# Designing a helical minibinder against an ATP-binding protein

The target is an ATP-binding protein, possibly one domain of a larger chain. The binding site combines charged and nonpolar side chains on helices with neighboring loops.

Target sequence: MIVWLNGTHGVGKTTTSALVQQLIPDSRVFDAEKVGETLMDITPGLPATDNFQHWPPWRQLVVETARRVLDYTGGTLVMPMTVLVEQYWREISTGLAHHAIPVRHFVLHADEDTLRGRIEGEHPVPSPFRLQYLKPYAEAARTWLHAEAEVVDTTHLTPAQAAMRIVRATREGSGIPPQESD

Starting binder, 71 residues: SQRARVAALEDENAEGMRRLKREMQLTLRGLQARLGGEELARASAAVDEQYARDKETQTRYFDEELARILA

This is the structural model for those sequences.
């Protein structure tokens, strides 16, 4: 199965995913950023973009990589990856469902002021690049993402508390993955 | 342990360097999609200069933290 940790930068996806992996037996972390990095290293370069998720191969290879690894090892993939374009999420999730791969989609959330403060305070090198995601995240949260995913508000949680909530929700899912059945 | 702390610091630095390169590459590619000619050349040079400074800052941080661990 897949445990997908969505959310914008500053919300602690990387730290939370490592802790979730430690708590789920027979699990691995698949960081889909590295698929994007591999595609960016192809020479001569692929068509120019400011977001490698716009490349159809990225969306396709994320599905294929997850499928191939799960076929080979079984178990669970923990996937920390920001996906804020609804069409791209539907494309990936439909591809995974075509291969009968169960997906639990969580979004790590914090209010915009908290996210901005964490991104601007990043050490040693702050990332102005990441600030550009705050508006797209707010729009996705408002229009589709918080309805699609199980929301974990991390504003007052440690990464360990967030991870334990995710693991508990994954175990208690009793065959009820869609949130609208609540 | 000191060895585990050094290994963790090395991993953190490698991840930080990957982030800097990734963000620089995406920024440059976005400029290439929108700009051309002299304007693109000037904007690209500014991105390259910022990337060089960011790498120096990341390296300095790593060196300082390594020195604290080994002290």
């Amino acid at each position: 199965m897949i445990v997908w940790l969505n959310g914008t930068h500053g919300v602690g996806k990387t730290t939370t995913s490592a802790l979730v992996q430690q708590l789920i037996p027979d699990s691995r972390v698949f960081d889909a950023e590295k698929v994007g990095e591999t595609l960016m290293d192809i020479t001569p370069g692929l068509p120019a973009t400011d977001n490698f998720q716009h490349w159809p191969p990225w969306r396709q290879l994320v599905v294929e990589t997850a499928r191939r690894v799960l076929d080979y090892t079984g178990g669970t993939l923990v996937m920390p990856m920001t996906v804020l374009v609804e069409q791209y999420w539907r494309e990936i999730s439909t591809g995974l469902a075509h291969h009968a791969i169960p997906v639990r989609h969580f979004v790590l959330h914090a209010d915009e002021d908290t996210l901005r403060g964490r991104i601007e305070g990043e050490h040693p090198v702050p990332s102005p690049f990441r600030l550009q995601y705050l508006k797209p995240y707010a729009e996705a949260a408002r229009t589709w993402l918080h309805a699609e995913a199980e929301v974990v508000d991390t504003t007052h949680l440690t990464p360990a508390q967030a991870a334990m909530r995710i693991v508990r929700a994954t175990r208690e899912g009793s065959g009820i993955p869609p949130q609208e059945s609540d | 342990s000191q060895r585990a702390r050094v290994a963790a610091l090395e991993d953190e630095n490698a991840e930080g360097m990957r982030r800097l390169k990734r963000e620089m590459q995406l920024t440059l590619r976005g400029l290439q999609a929108r700009l051309g000619g002299e304007e693109l050349a000037r904007a690209s040079a500014a991105v390259d200069e910022q990337y060089a400074r960011d790498k120096e800052t990341q390296t300095r941080y790593f060196d300082e933290e390594l020195a604290r661990i080994l002290a």

Nothing here has been made or tested at the bench, so all structures and outcomes are computed.

The binder's first helix supplies most starting contacts. Its Arg22 forms salt bridges with target Glu33 and Glu37, its Glu23 pairs with target Arg130, and its Leu26 rests against target Met40 and Phe129. The second helix lies along the target loop from His123 to Val125. Each step modifies the current lead, the best design so far, and is compared with it.

## Step 1: Val18 and Tyr20

Given valine in place of Arg18 and tyrosine in place of Leu20, the binder is predicted to bind far worse. Originally, Arg18 sits near the like-charged target Lys34, and Leu20 touches target Val125. The variant cannot be placed reliably on the target. Tyrosine may be too bulky here, but the two effects cannot be separated.

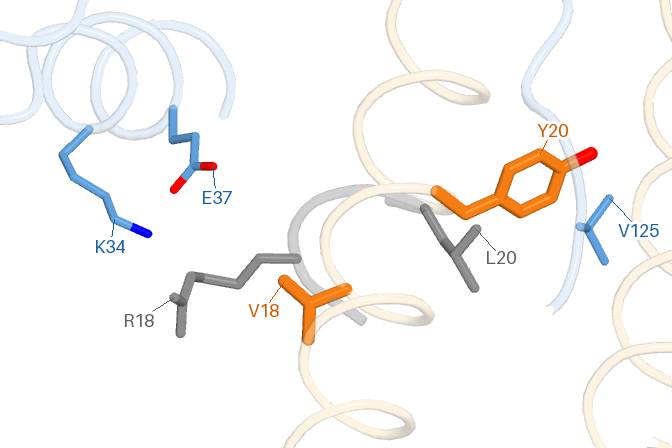
Binder substitutions to Val18 and Tyr20 near target Lys34, Glu37 and Val125, with old side chains gray, new ones orange and target residues blue. The close-ups each come from a single predicted structure, whose polar contacts are dashed; a bond that most other predictions lack is treated as absent in the text.

## Step 2: Arg15, Pro22 and Ala26

The variant with arginine in place of Glu15, proline in place of Arg22 and alanine in place of Leu26 shows greatly reduced predicted binding. No dependable binding geometry emerges. Glu15 has no stable contact to lose, but proline cannot make Arg22's salt bridges and tends to break helices. Alanine also offers little of Leu26's surface to target Met40 and Phe129.

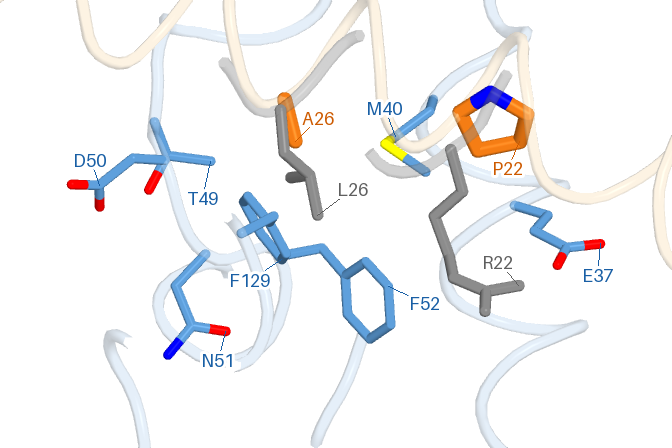
Binder Pro22 and Ala26, overlaid on the earlier pose, with target Glu37, Met40, Phe52 and Phe129.

## Step 3: Thr19, Thr22 and Pro23

Next come threonine in place of both Arg19 and Arg22, and proline in place of Glu23. The computed verdict is a large loss, with no trustworthy pose. In the current lead, Arg19 hydrogen-bonds to target Ser127 and the Val125 backbone, while Arg22 and Glu23 form salt bridges. Short, uncharged replacements probably dismantle this network, and proline may distort the helix.

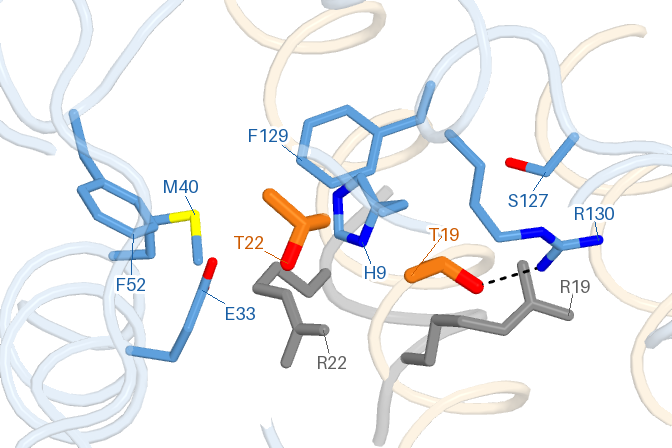
Binder Thr19 and Thr22 with target Glu33, Ser127, Arg130 and neighbors.

## Step 4: Lys23, Thr29 and His61

With lysine in place of Glu23, threonine in place of Arg29 and histidine in place of Tyr61, the modelled interaction is greatly weakened. The binder's position becomes uncertain. Lysine would put a positive charge beside target Arg130, a plausible cause. However, Arg29's contacts with target Met40 and Trp55, and Tyr61's with target His123 and Pro124, are also at stake.

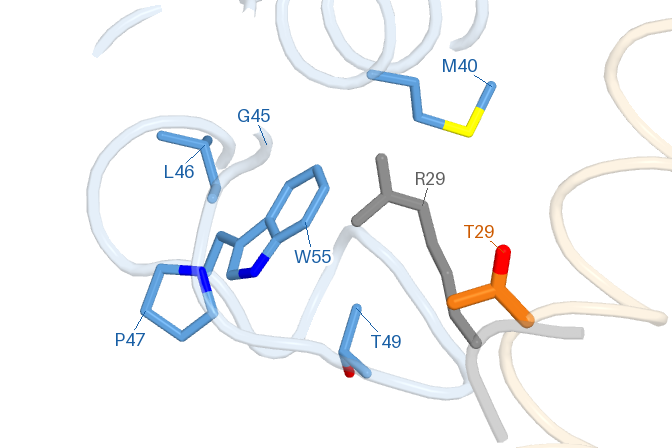
Binder Thr29 with target Met40, Thr49, Trp55 and neighbors.

## Step 5: Ile57

With isoleucine in place of Thr57, the binder is expected to bind about as well as before. Both branched side chains on the second helix meet target Pro124 and Val125, suggesting that threonine's hydroxyl is dispensable. The starting design remains the current lead.

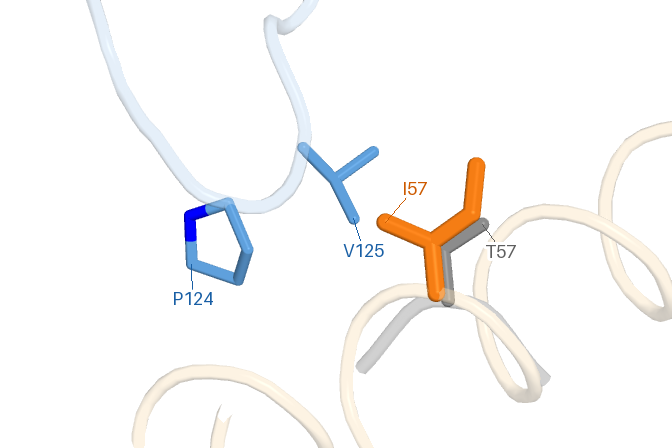
Binder Ile57 beside target Pro124 and Val125.

## Step 6: Met20, Ile34 and Gln54

The variant with methionine in place of Leu20, isoleucine in place of Arg34 and glutamine in place of Asp54 shows reduced predicted binding. Leu20 and Asp54 both contact target Val125, while Arg34 only grazes target Asp50. Changing two partners of Val125 might disturb the fit, but without a reliable pose the cause stays open.

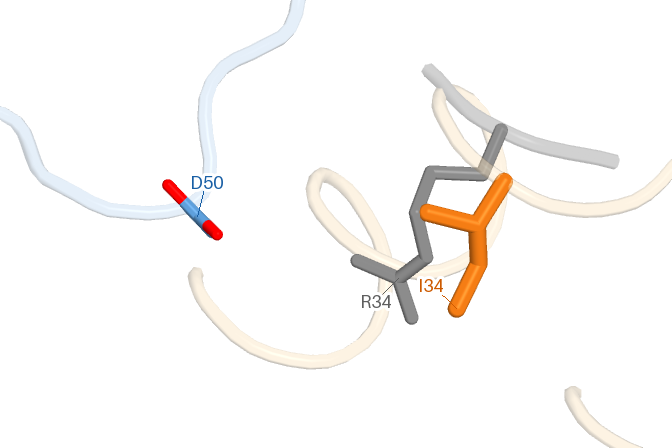
Binder Ile34, overlaid on the earlier pose, near target Asp50.

## Step 7: Ser20, Lys23 and Tyr29

Consider serine in place of Leu20, lysine in place of Glu23 and tyrosine in place of Arg29. The predicted verdict is a large loss, without a convincing pose. Serine offers target Val125 little nonpolar surface, and tyrosine cannot reproduce Arg29's hydrogen-bonding group near the target Met40 backbone. The charge reversal at position 23 is again a suspect, though it is never tried alone.

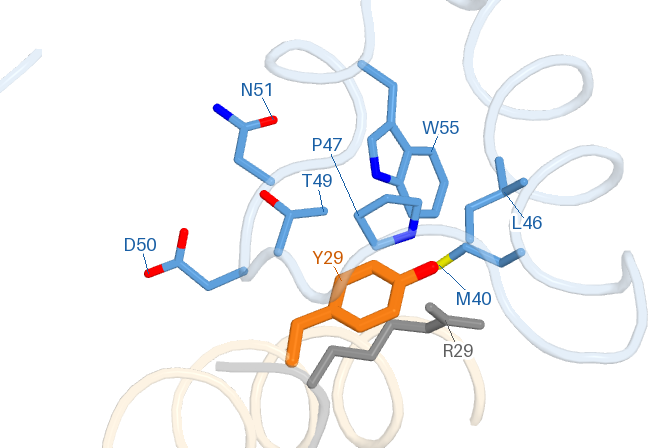
Binder Tyr29, overlaid on the earlier pose, with target Met40, Thr49, Trp55 and neighbors.

## Step 8: Ile20 and Leu33

With isoleucine in place of Leu20 and leucine in place of Ala33, the predicted interaction is strengthened. Ile20 keeps the contact with target Val125. Further along the first helix, Ala33 scarcely reaches target Ala48, whereas Leu33 sits against both Ala48 and Thr49. The added nonpolar contact is a reasonable explanation, although either substitution could contribute. This variant becomes the current lead.

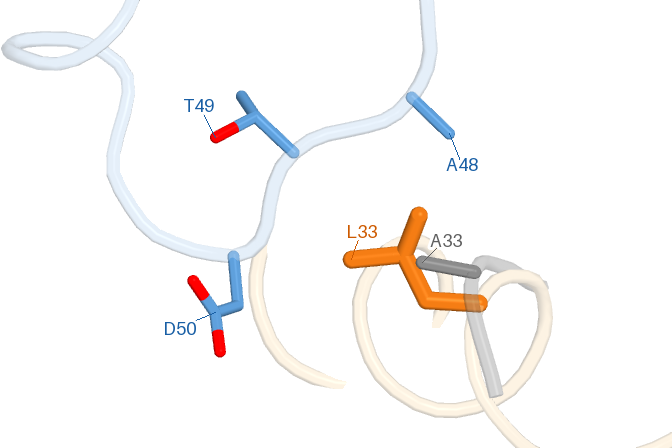
Binder Leu33 beside target Ala48, Thr49 and Asp50.

## Step 9: Leu25, Trp29 and Asn48

Given leucine in place of Gln25, tryptophan in place of Arg29 and asparagine in place of Asp48, the binder is predicted to bind better. Leu25 gives up the hydrogen bond that Gln25 makes to target Asp41 in the current lead, but offers target Met40 a fully nonpolar partner. Trp29 loses the backbone hydrogen bond to Met40, still touches Met40 and Trp55, and adds target Ala48 and Thr49. Binder position 48 has no lasting contact either way. Nonpolar contact may outweigh the lost bonds, but the credit cannot be divided. All three substitutions carry forward.

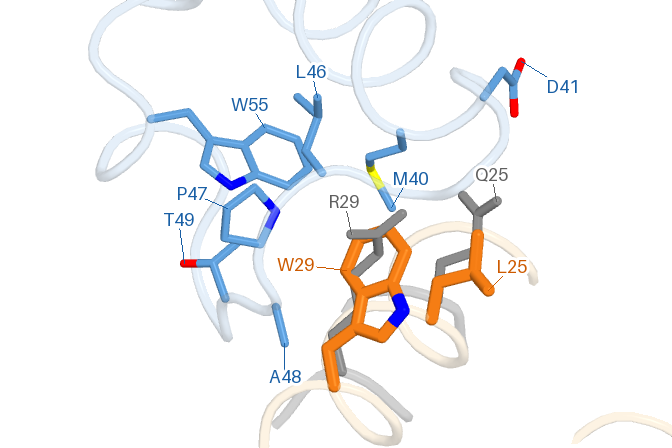
Binder Leu25 and Trp29 with target Met40, Asp41, Ala48, Thr49 and Trp55.

## Step 10: Val30 and Phe58

The variant with valine in place of Gly30 and phenylalanine in place of Gln58 shows greatly reduced predicted binding. Gly30 only brushes target Thr49 and Asp50, while Val30 presses against Asp50. Phe58 keeps Gln58's contact with target Pro124 and adds Val125. Meanwhile, binder Ile20 loses target Val125, and binder Leu26 loses target Asn51. The extra bulk may shift the binder, and valine is a poor partner for a carboxylate. Neither substitution is kept.

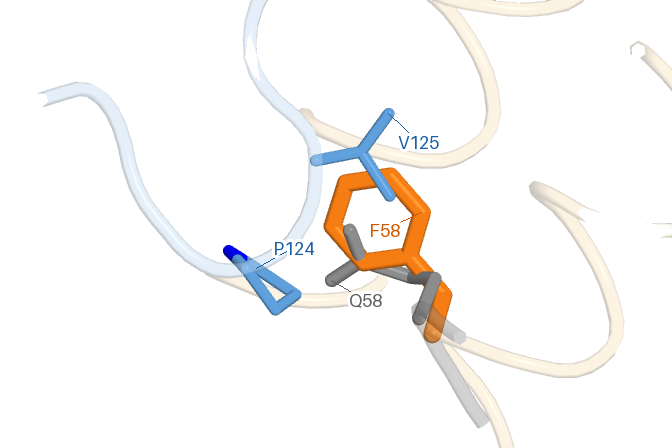
Binder Phe58 beside target Pro124 and Val125.

## Step 11: Gly29

Now take glycine in place of Trp29. The computed verdict is a gain. The ring's contacts with target Met40, Ala48, Thr49 and Trp55 give way to glancing contact with target residues 48 to 50. Yet binder Leu26 now reaches target Phe52, and binder Gln32 reaches target Ala48. Removing the ring may let the helix settle closer, which suggests that step 9's gain need not have come from tryptophan. Gly29 joins the current lead.

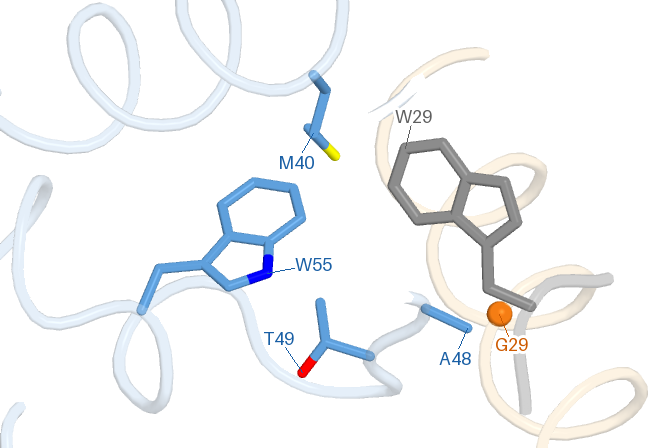
The binder's change from Trp29 to glycine, with target Met40, Ala48, Thr49 and Trp55.

## Step 12: Arg21

With arginine in place of Lys21, the modelled interaction is preserved. Both form a salt bridge with target Asp41, so either positive group appears adequate. The current lead keeps lysine.

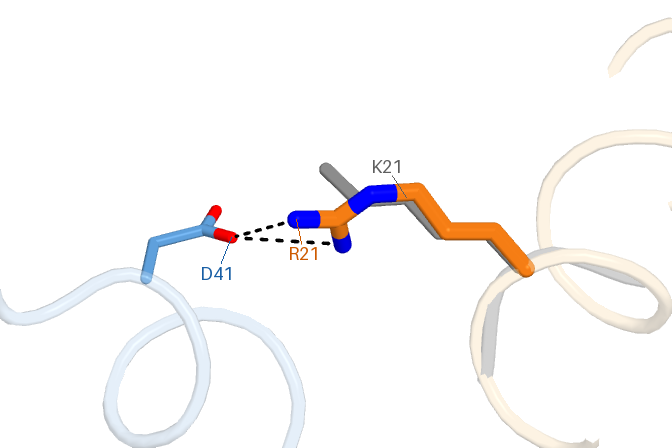
Binder Arg21 beside target Asp41.

## Step 13: Glu14

Given glutamate in place of Ala14, the binder is expected to bind much as before. Neither residue engages the target consistently, so the new charge seems to have no partner. Alanine stays.

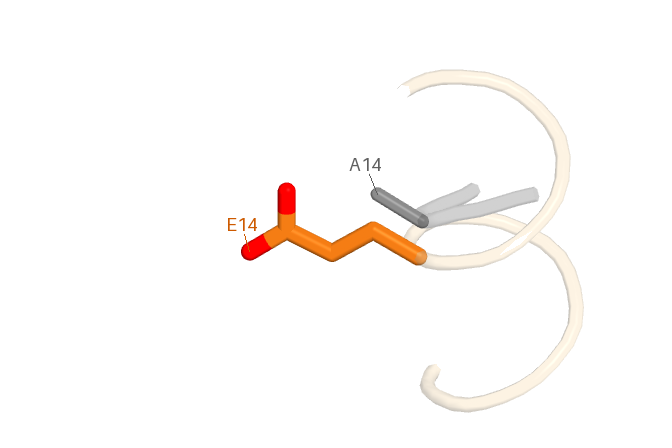
Binder Glu14, with no target residue close enough to draw.

## Step 14: Tyr23

The variant with tyrosine in place of Glu23 shows reduced predicted binding. Tyrosine lies against target Ser127, Phe129 and Arg130, but loses glutamate's hydrogen bond to Ser127 and salt bridge with Arg130. Binder Arg19 also loses its hydrogen bonds to the target and its packing against Arg130. Glutamate probably organizes this cluster by offsetting the two nearby arginines, consistent with the losses in variants carrying lysine or proline here. Glu23 stays.

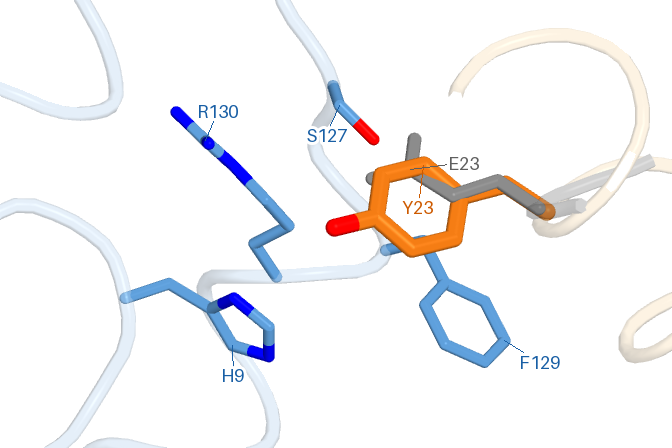
Binder Tyr23 with target His9, Ser127, Phe129 and Arg130.

## Step 15: Ala32

Consider alanine in place of Gln32. The predicted verdict is neutral. Contact with target Ala48 becomes marginal, and binder Glu15 no longer sits near the like-charged target Asp31. These changes may be minor or may cancel. Gln32 stays.

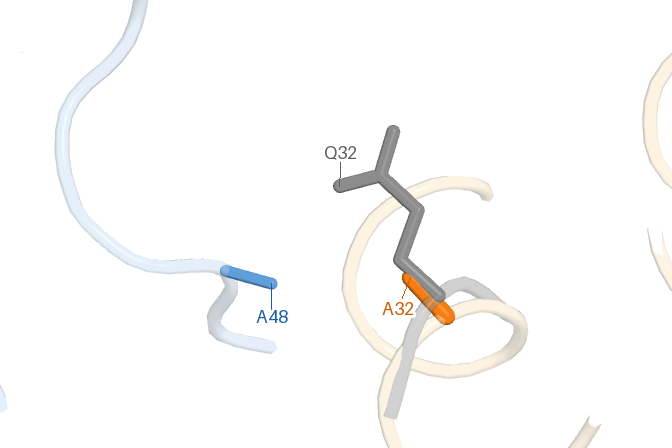
Binder Ala32 near target Ala48.

## What the predictions favor

The best design comes from step 11 and carries Ile20, Leu25, Gly29, Leu33 and Asn48. It is predicted to bind far better than the start, with a confidently modelled interface.

Final binder: SQRARVAALEDENAEGMRRIKREMLLTLGGLQLRLGGEELARASAAVNEQYARDKETQTRYFDEELARILA

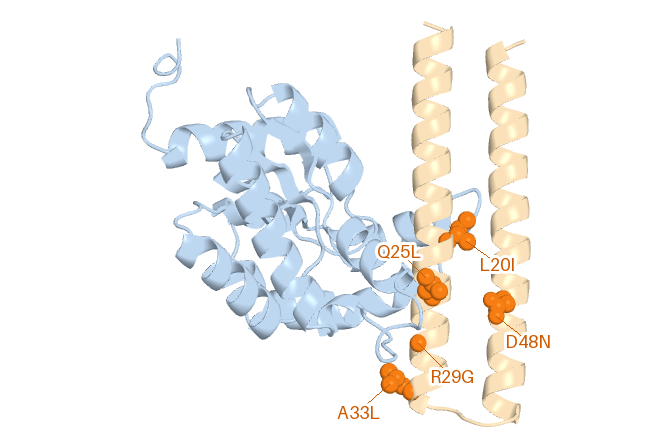
The final complex, with the target pale blue, the binder pale orange and side chains differing from the start as orange spheres.

The predictions favor a charged network on the binder's first helix. Glu23 has the clearest support, linking target Ser127 and Arg130 while Arg19 hydrogen-bonds alongside. Arg22 pairs with target Glu33 and Glu37, Arg18 now pairs with target Asp31 and Glu37, and lysine or arginine at position 21 serves target Asp41.

Medium-sized aliphatic side chains appear to suit the surrounding surface, although none of these four is varied alone: binder Ile20 meets target Val125, Leu25 meets Met40, Leu26 meets Met40, Phe52 and Phe129, and Leu33 meets Ala48 and Thr49. Glycine is preferred to tryptophan at binder position 29. On the second helix, Asp54, Gln58, Tyr61 and either threonine or isoleucine at 57 cover the target's His123 to Val125 loop.

The predictions argue against replacing Glu23, placing proline in the contact helix, or enlarging binder positions 30 and 58 together. For this target, they favor preserving the charge pairs and adding nonpolar surface only where it leaves neighboring contacts intact.